Client: The target is a protein-tyrosine-phosphatase from Francisellaceae.

Target sequence: MSKVKVLFVCKGNICRSPTAHGIFRDIVKQYNLESHIDVASCGTSSRMWGHEGHGADMRTLEMAKKYDCDLSDQVSQQLEEAAFDEYDYIVAMDQENIDTMKEMFPNADFSKVSRMLEYAPAIALDDVPDPYFENNFEKVFLMIDTACQGFFEKIRLEYKL

Starting binder: MKEVLEVLKGSTSGELYELLYAFYLRNKYALKYVFDKVDEVLNYGSVEAAQEIVDISKMQGYNEKDLILLLYFIKAHIIVVNQ

In silico complex, binder last:
């Protein structure tokens, strides 16, 4: 009846969280689960860094397009405290995202918060690297895909989908 | 990718094809990456591209069964490219 609500979070909502959003949306569609799972993304600092209301980074769009993953309709959004009430899962890309959330919303319920790479245990990293400065967009894309597949399996099992 | 799946369907048993298709559904982006690297190996003899195939397999956590399925996809891709 009610949908499982998933929110992916990174710093600016222009590179990593749009990628996770688009990949996870496509997995949900592949399994015909759009009526059961809602997907969104936002950034801890989208407004501060001037990204709010703008599209994903051009390099992110081009990398996703290489993999036939269309991110062109995504718009950077600022994380607000209401998200902790609205979403069932809040999935951060790195520990810096989580630390920023705790500074911004110290009284929020962090039991809903996890890190993206928790769902890809074979990857020997704790955090998804920020490609904005390191220019490693393809590796980041594939890393997020692996974690999205693992996360999707968790949701399917938990909700018997 | 459609052509690769058609080659696999025509050259493997129904049971094996079901395993290959399940692998495809979970790995379609990794497979595209692997195919690009295979093309670099075939066209340029790139040792670096060969190493990237090993590295992505480790990143994905492929076990022996996964690696066997990957080899079927690589073989099918080479057949498609050579048509």
């Amino acid at each position: 009846m009610s949908k499982v609500k998933v929110l992916f979070v990174c710093k600016g909502n222009i590179c990593r969280s749009p990628t996770a959003h688009g990949i996870f949306r496509d997995i949900v569609k592949q399994y015909n689960l759009e009526s059961h799972i809602d997907v969104a993304s936002c950034g801890t600092s989208s407004r501060m860094w001037g990204h709010e209301g703008h599209g994903a980074d051009m390099r992110t769009l081009e990398m996703a397009k290489k993999y036939d993953c269309d991110l062109s309709d995504q718009v950077s959004q600022q994380l607000e405290e209401a998200a902790f009430d609205e979403y069932d899962y809040i999935v951060a890309m790195d520990q810096e995202n989580i630390d920023t959330m705790k500074e911004m919303f110290p009284n929020a319920d962090f039991s809903k918060v996890s890190r993206m790479l928790e769902y890809a245990p074979a990857i020997a990293l704790d955090d998804v690297p920020d490609p904005y400065f390191e220019n490693n967009f393809e590796k980041v894309f594939l890393m997020i895909d692996t974690a999205c597949q693992g996360f999707f399996e968790k949701i399917r099992l938990e909700y018997k989908l | 990718m459609k052509e690769v799946l058609e080659v696999l369907k025509g050259s493997t048993s129904g049971e094996l094809y079901e395993l290959l298709y399940a692998f495809y559904l979970r790995n379609k982006y990794a497979l595209k990456y692997v195919f690009d690297k295979v093309d670099e190996v075939l066209n340029y003899g790139s040792v670096e591209a060969a190493q990237e195939i090993v590295d992505i397999s480790k990143m994905q956590g492929y076990n022996e069964k996964d690696l066997i399925l990957l080899l079927y996809f690589i073989k099918a891709h080479i057949i498609v490219v050579n048509q």

Consultant: The structures here are all models, so read every effect on binding as computed rather than measured.

Client: What does the binder mutation Y29->R do?

Consultant: Y29, in helix 2, rests against the target's I23, Y67, F141 and D145. With arginine, predicted affinity rises, and this variant becomes the parent sequence. R29 gives up I23 but keeps the others, adding salt bridges to target D26 and D145 and hydrogen bonds to the backbone of Y67 and D68. Its long stem probably preserves the packing while its charged tip suits the acidic surroundings.

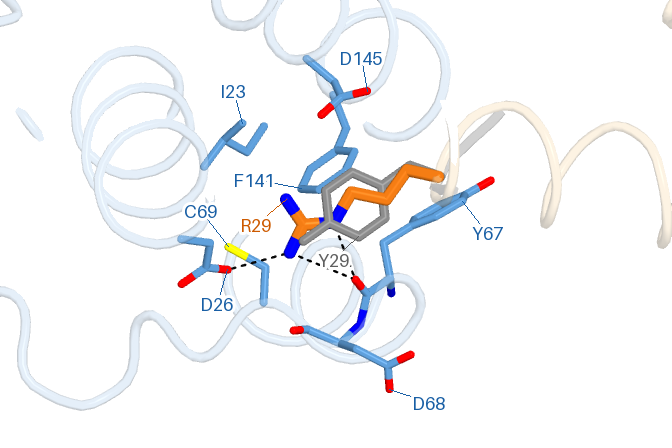
Y29->R, with the old side chain gray, the new one orange and target residues blue, including D26, Y67, D68 and D145. Only one of the repeated predictions is pictured each time, with dashes for its possible hydrogen bonds; the text goes by what most predictions agree on, which may be fewer bonds.

Client: What about A22->E together with L71->K?

Consultant: Neither A22 in helix 2 nor L71 in helix 4 has a steady contact with the target. The pair is predicted to be beneficial, and both join the parent sequence. The new residues make no lasting contact either, so the interface doesn't explain the gain, and neither can be credited alone.

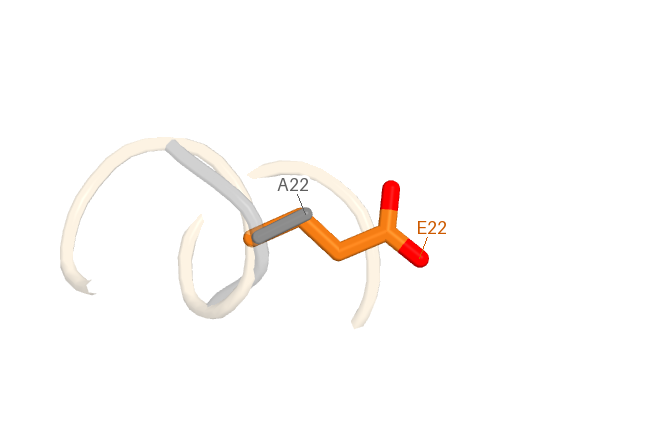
A22->E, with no target residue near enough to draw.

Client: And reverting with R29->Y?

Consultant: R29 pairs with target D26 and D145, bonds to the backbone of Y67 and D68, and also lies against C69 and F141. Computed binding goes down sharply. Tyrosine recovers its original packing but none of those polar links, and the binder loses contacts with target Q30 and Q149. This supports the idea that the site favors a positive charge.

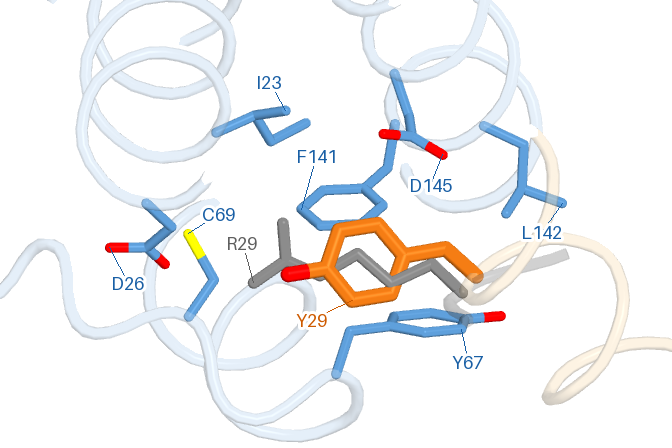
R29->Y among target I23, D26, Y67, F141 and D145.

Client: How does Y33->M with G61->L fare?

Consultant: Y33 in helix 2 lies against target E138 and L142, while G61, in a loop, grazes target A122. The variant is predicted to be strongly deleterious. It has no reliable modeled placement on the target, so I can't describe new contacts or divide the blame from this variant alone.

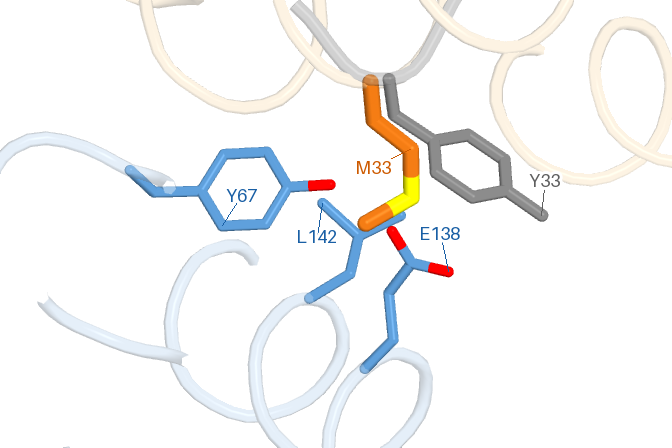
Y33->M beside target Y67, E138 and L142.

Client: What happens with A30->I?

Consultant: A30, in helix 2, only just reaches target L142. Predicted affinity falls. Isoleucine does settle against L142, and binder I56 meets target K139, but binder L25 and R26 lose their links to target Q30 and Q149. The extra bulk may nudge the helix out of position.

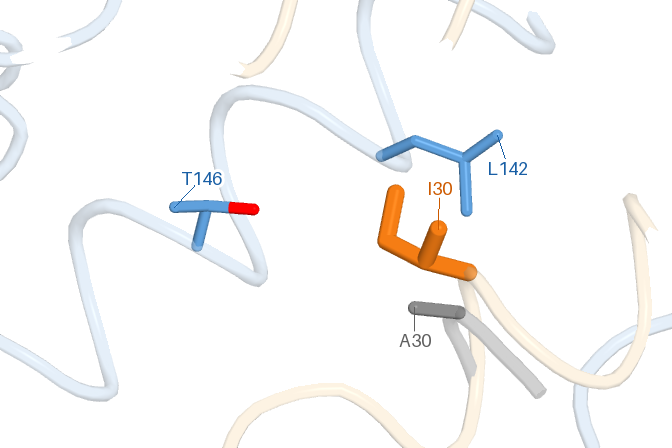
A30->I near target L142 and T146.

Client: And M59->F, in helix 3?

Consultant: M59 nestles among the target's hydrophobic I123, L142 and M143. This variant is predicted to bind much more weakly. Phenylalanine keeps L142 and M143 but trades I123 for K139, and binder Q60 loses its packing against target T146. A rigid ring probably can't follow this surface as flexible methionine does.

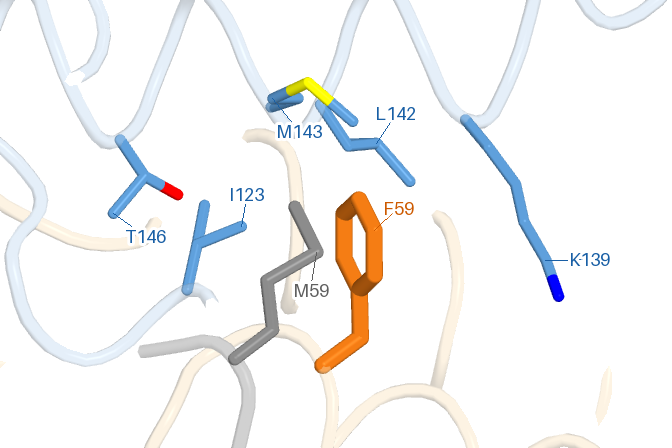
M59->F with target I123, K139, L142, M143 and T146.

Client: What does R26->H do?

Consultant: Binder R26, in helix 2, has a backbone hydrogen bond with target Q149. Predicted affinity falls steeply, and the models give no trustworthy bound arrangement. A backbone bond alone doesn't explain why the side chain should matter so much.

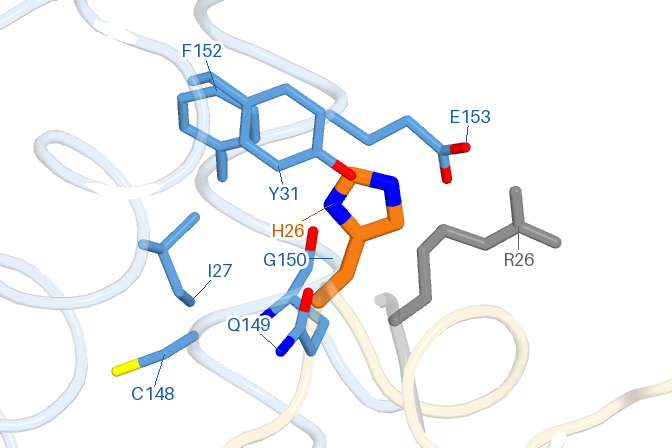
R26->H laid onto the parent sequence's pose, near target Y31, Q149 and E153.

Client: Suppose L25->S is combined with Y33->A?

Consultant: L25, in helix 2, leans on target Q30 and shares a backbone hydrogen bond with it, while Y33 covers target E138 and L142. Computed binding goes far down. S25 has no stable contact, and A33 touches target Y67 instead. Binder R26, R29 and I56 also lose links to target Q149, D68 and L142, respectively. Shrinking two large side chains likely loosens the interface, though their shares can't be separated.

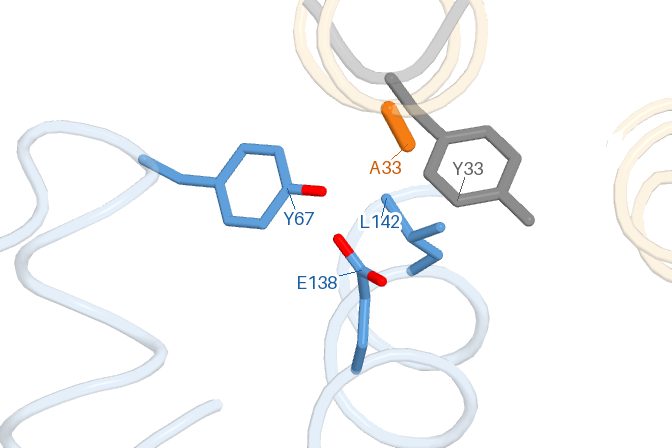
Y33->A with target Y67, E138 and L142.

Client: How about A30->S?

Consultant: The alanine makes only glancing contact with target L142. Serine is predicted to be highly deleterious, and the binder's placement becomes uncertain. Taken with isoleucine, this suggests a position that needs to be both small and nonpolar, though no contacts confirm it.

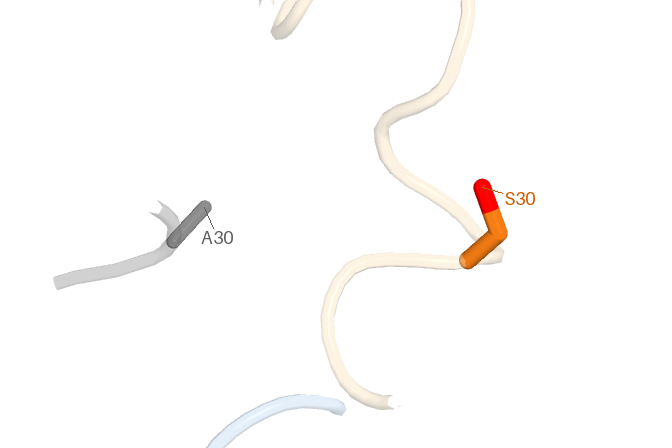
A30->S laid onto the parent sequence's pose, with no target residue close enough to show.

Client: What of L25->Q with R26->S?

Consultant: L25 and R26 make the backbone hydrogen bonds with target Q30 and Q149, and L25 adds packing. The variant is predicted to bind far more weakly. Q25 merely brushes both glutamines, and S26 brushes Q149. Hydrogen bonds from binder K28 to target Q30 and binder R29 to target D68 also go. The original pair may help seat this stretch of helix.

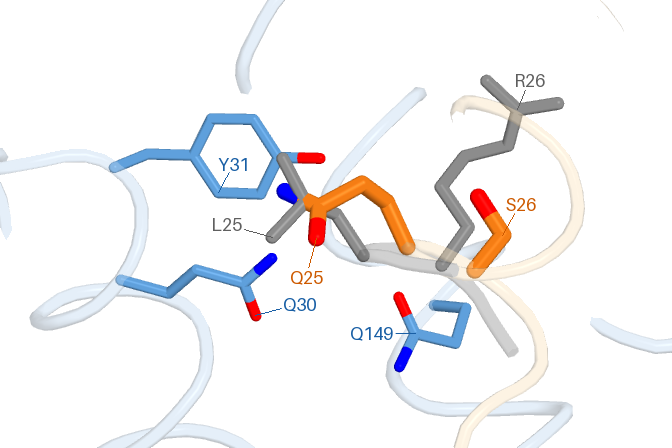
L25->Q and R26->S facing target Q30, Y31 and Q149.

Client: And Y33->F?

Consultant: The tyrosine sits against target E138 and L142. The mutation is predicted to be neutral, so the parent sequence keeps Y33. Phenylalanine makes the same contacts, suggesting that the ring does the work and the hydroxyl adds little.

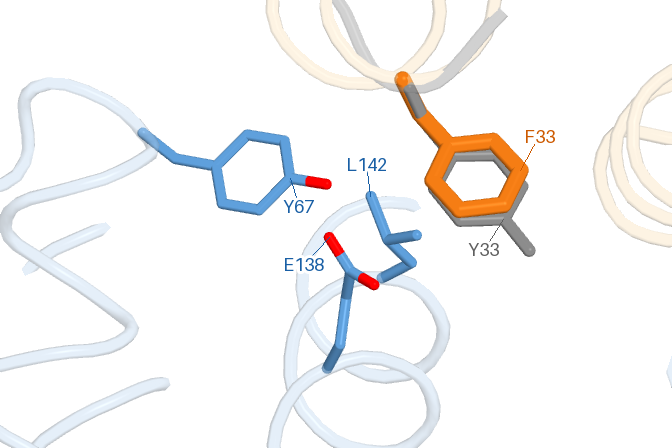
Y33->F next to target Y67, E138 and L142.

Client: What does G61->L do by itself?

Consultant: The loop glycine skims target A122. Predicted affinity falls a long way. Leucine still only skims A122, so contacts don't account for it, but the loop may need a backbone shape that glycine adopts easily. This mutation could be enough to explain the earlier result with Y33->M, leaving methionine's own effect unknown.

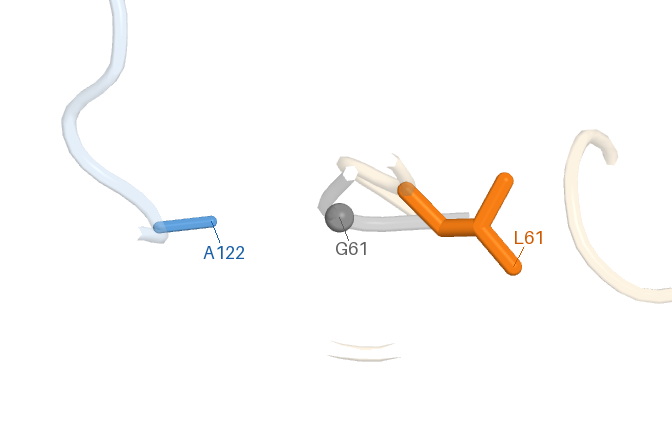
G61->L beside target A122.

Client: What about Q60->R?

Consultant: Q60, in helix 3, touches target T146 and hydrogen bonds to it. Computed binding goes up greatly, and R60 enters the parent sequence. Arginine retains both interactions and adds a salt bridge to target D145, while binder Y33 gains contact with target Y67. The likely advantage is a new charge pair that sacrifices none of glutamine's contacts.

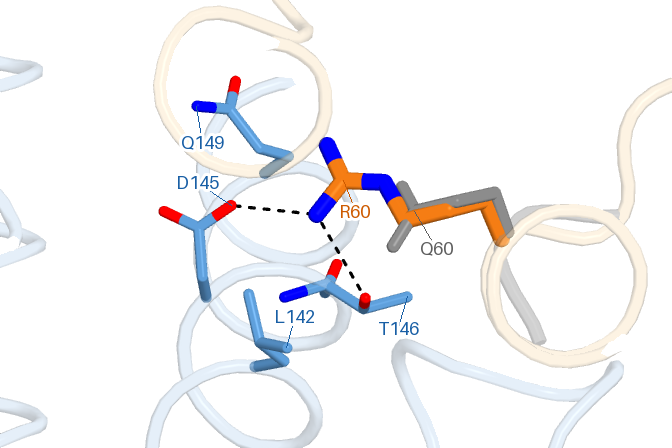
Q60->R with target L142, D145, T146 and Q149.

Client: How does R26->N with M59->I turn out?

Consultant: R26 has its backbone bond with target Q149, and M59 spans target I123, L142 and M143. Together the mutations are predicted to be strongly deleterious. N26 keeps that bond and adds a hydrogen bond to target Y31, but I59 reaches only I123. Lost hydrophobic packing is a plausible cause, although removing the arginine may contribute too.

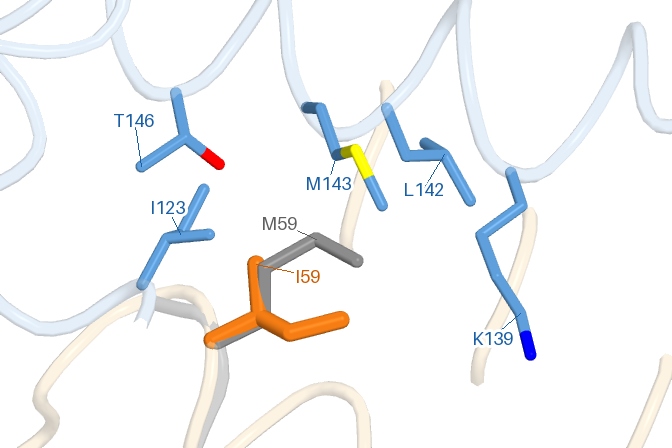
M59->I near target I123, L142 and M143.

Client: And the charge reversal E52->K?

Consultant: E52, in helix 3, has only marginal contact with target K139. Predicted affinity is essentially unchanged, and the parent sequence retains E52. Lysine finds no steady partner, so the original pairing of opposite charges probably contributes little.

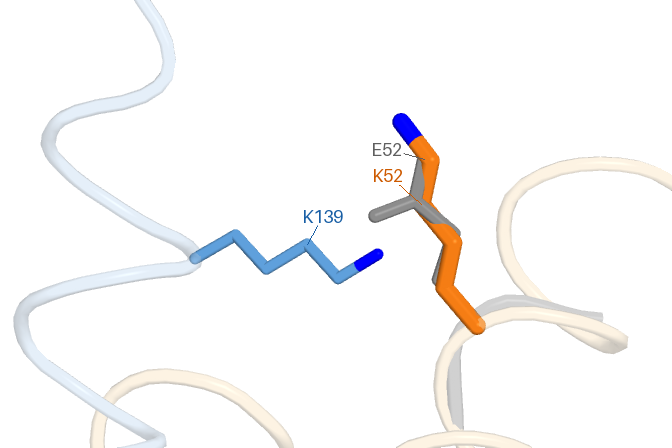
E52->K and target K139.

Client: What happens with Y33->V?

Consultant: Y33 now contacts target Y67, E138 and L142. Computed binding goes down markedly. Valine keeps Y67 and L142 but misses E138, and binder R29 and K32 lose packing against target D145 and K66, respectively. New polar links appear, from binder K32 to target D68 and the K66 backbone, and from binder K37 to target E138. They apparently can't replace a broad aromatic ring.

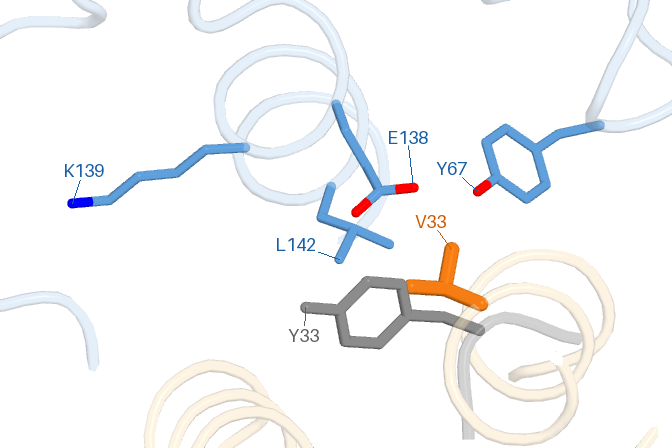
Y33->V among target Y67, E138, K139 and L142.

Client: How about L25->V with R26->Y?

Consultant: L25 supplies packing and a backbone bond at target Q30, and R26 a backbone bond at target Q149. This variant is predicted to bind more weakly. V25 touches target Q30 and Y31 but lacks the bond, whereas Y26 keeps its bond and lies against Q149. Binder Y33 also loses target Y67. The added packing may come at the cost of the helix's fit, with either mutation possibly responsible.

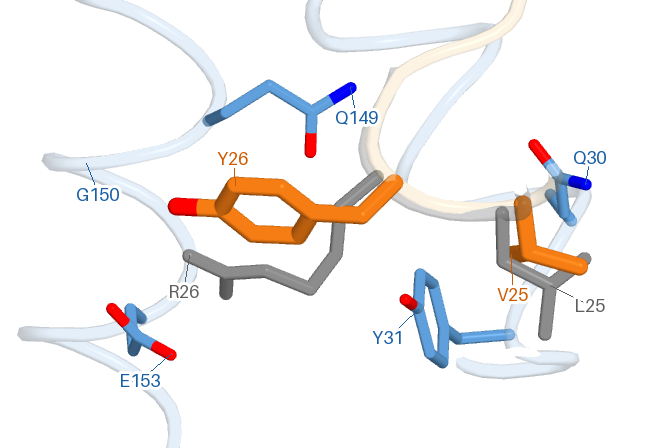
L25->V and R26->Y with target Q30, Y31, Q149 and E153.

Client: And K32->Y with E52->Y?

Consultant: K32, in helix 2, runs alongside target K66 and Y67, while E52 hardly reaches target K139. Predicted affinity falls. Y32 retains only Y67, and Y52 has no persistent contact. Since position 52 tolerates lysine, losing the K66 contact is the likelier cause, but neither tyrosine is tested alone.

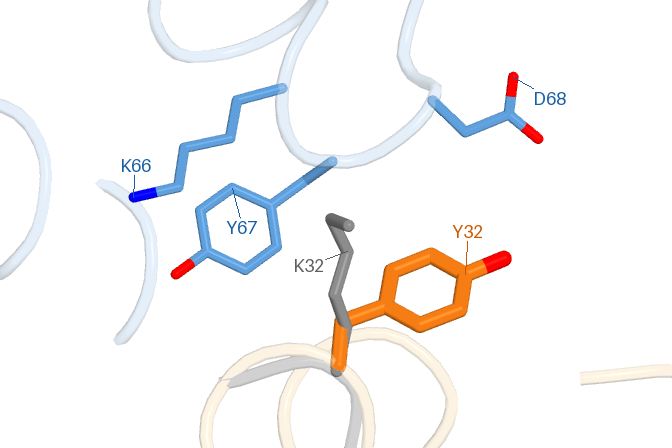
K32->Y beside target K66, Y67 and D68.

Client: Which design comes out best overall?

Consultant: The one carrying A22->E, Y29->R, Q60->R and L71->K. It is predicted to bind much more tightly than the starting binder, and its interface is modeled with confidence.

Final binder: MKEVLEVLKGSTSGELYELLYEFYLRNKRALKYVFDKVDEVLNYGSVEAAQEIVDISKMRGYNEKDLILLKYFIKAHIIVVNQ

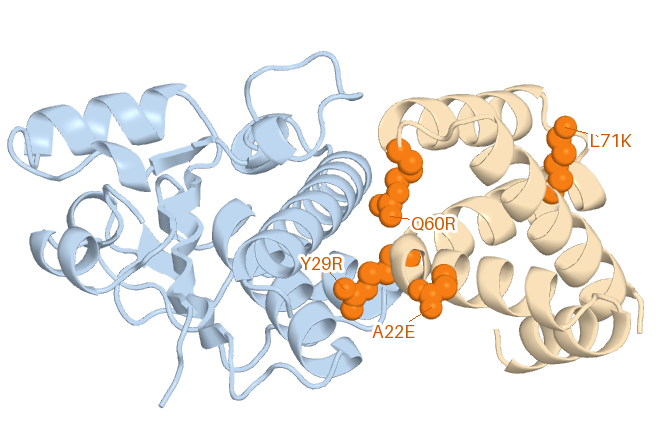
The final complex, with the target pale blue, the binder pale orange and side chains that differ from the start as orange spheres.

Client: So what does this target want from a binder?

Consultant: The predictions favor long, positive side chains at binder positions 29 and 60. In the final model, R29 pairs with target D26 and bonds to the backbone of Y67 and D68, while R60 engages target D145 and T146. They also favor hydrophobic cover around target L142, from an aromatic ring at binder position 33, flexible methionine at 59 and I56, which no variant changes. Along helix 2, they favor keeping L25, R26 and K28 by target Q30 and Q149, and K32 by target K66 and Y67. Binder E22 and K71 are favored as a pair, for reasons the contacts don't reveal.

The predictions argue against bulk or polarity at binder position 30, leucine in place of G61, a ring at 59 or a small side chain at 33. Even residues that scarcely meet the target can be sensitive, and new contacts often fail to raise computed affinity when they displace established ones.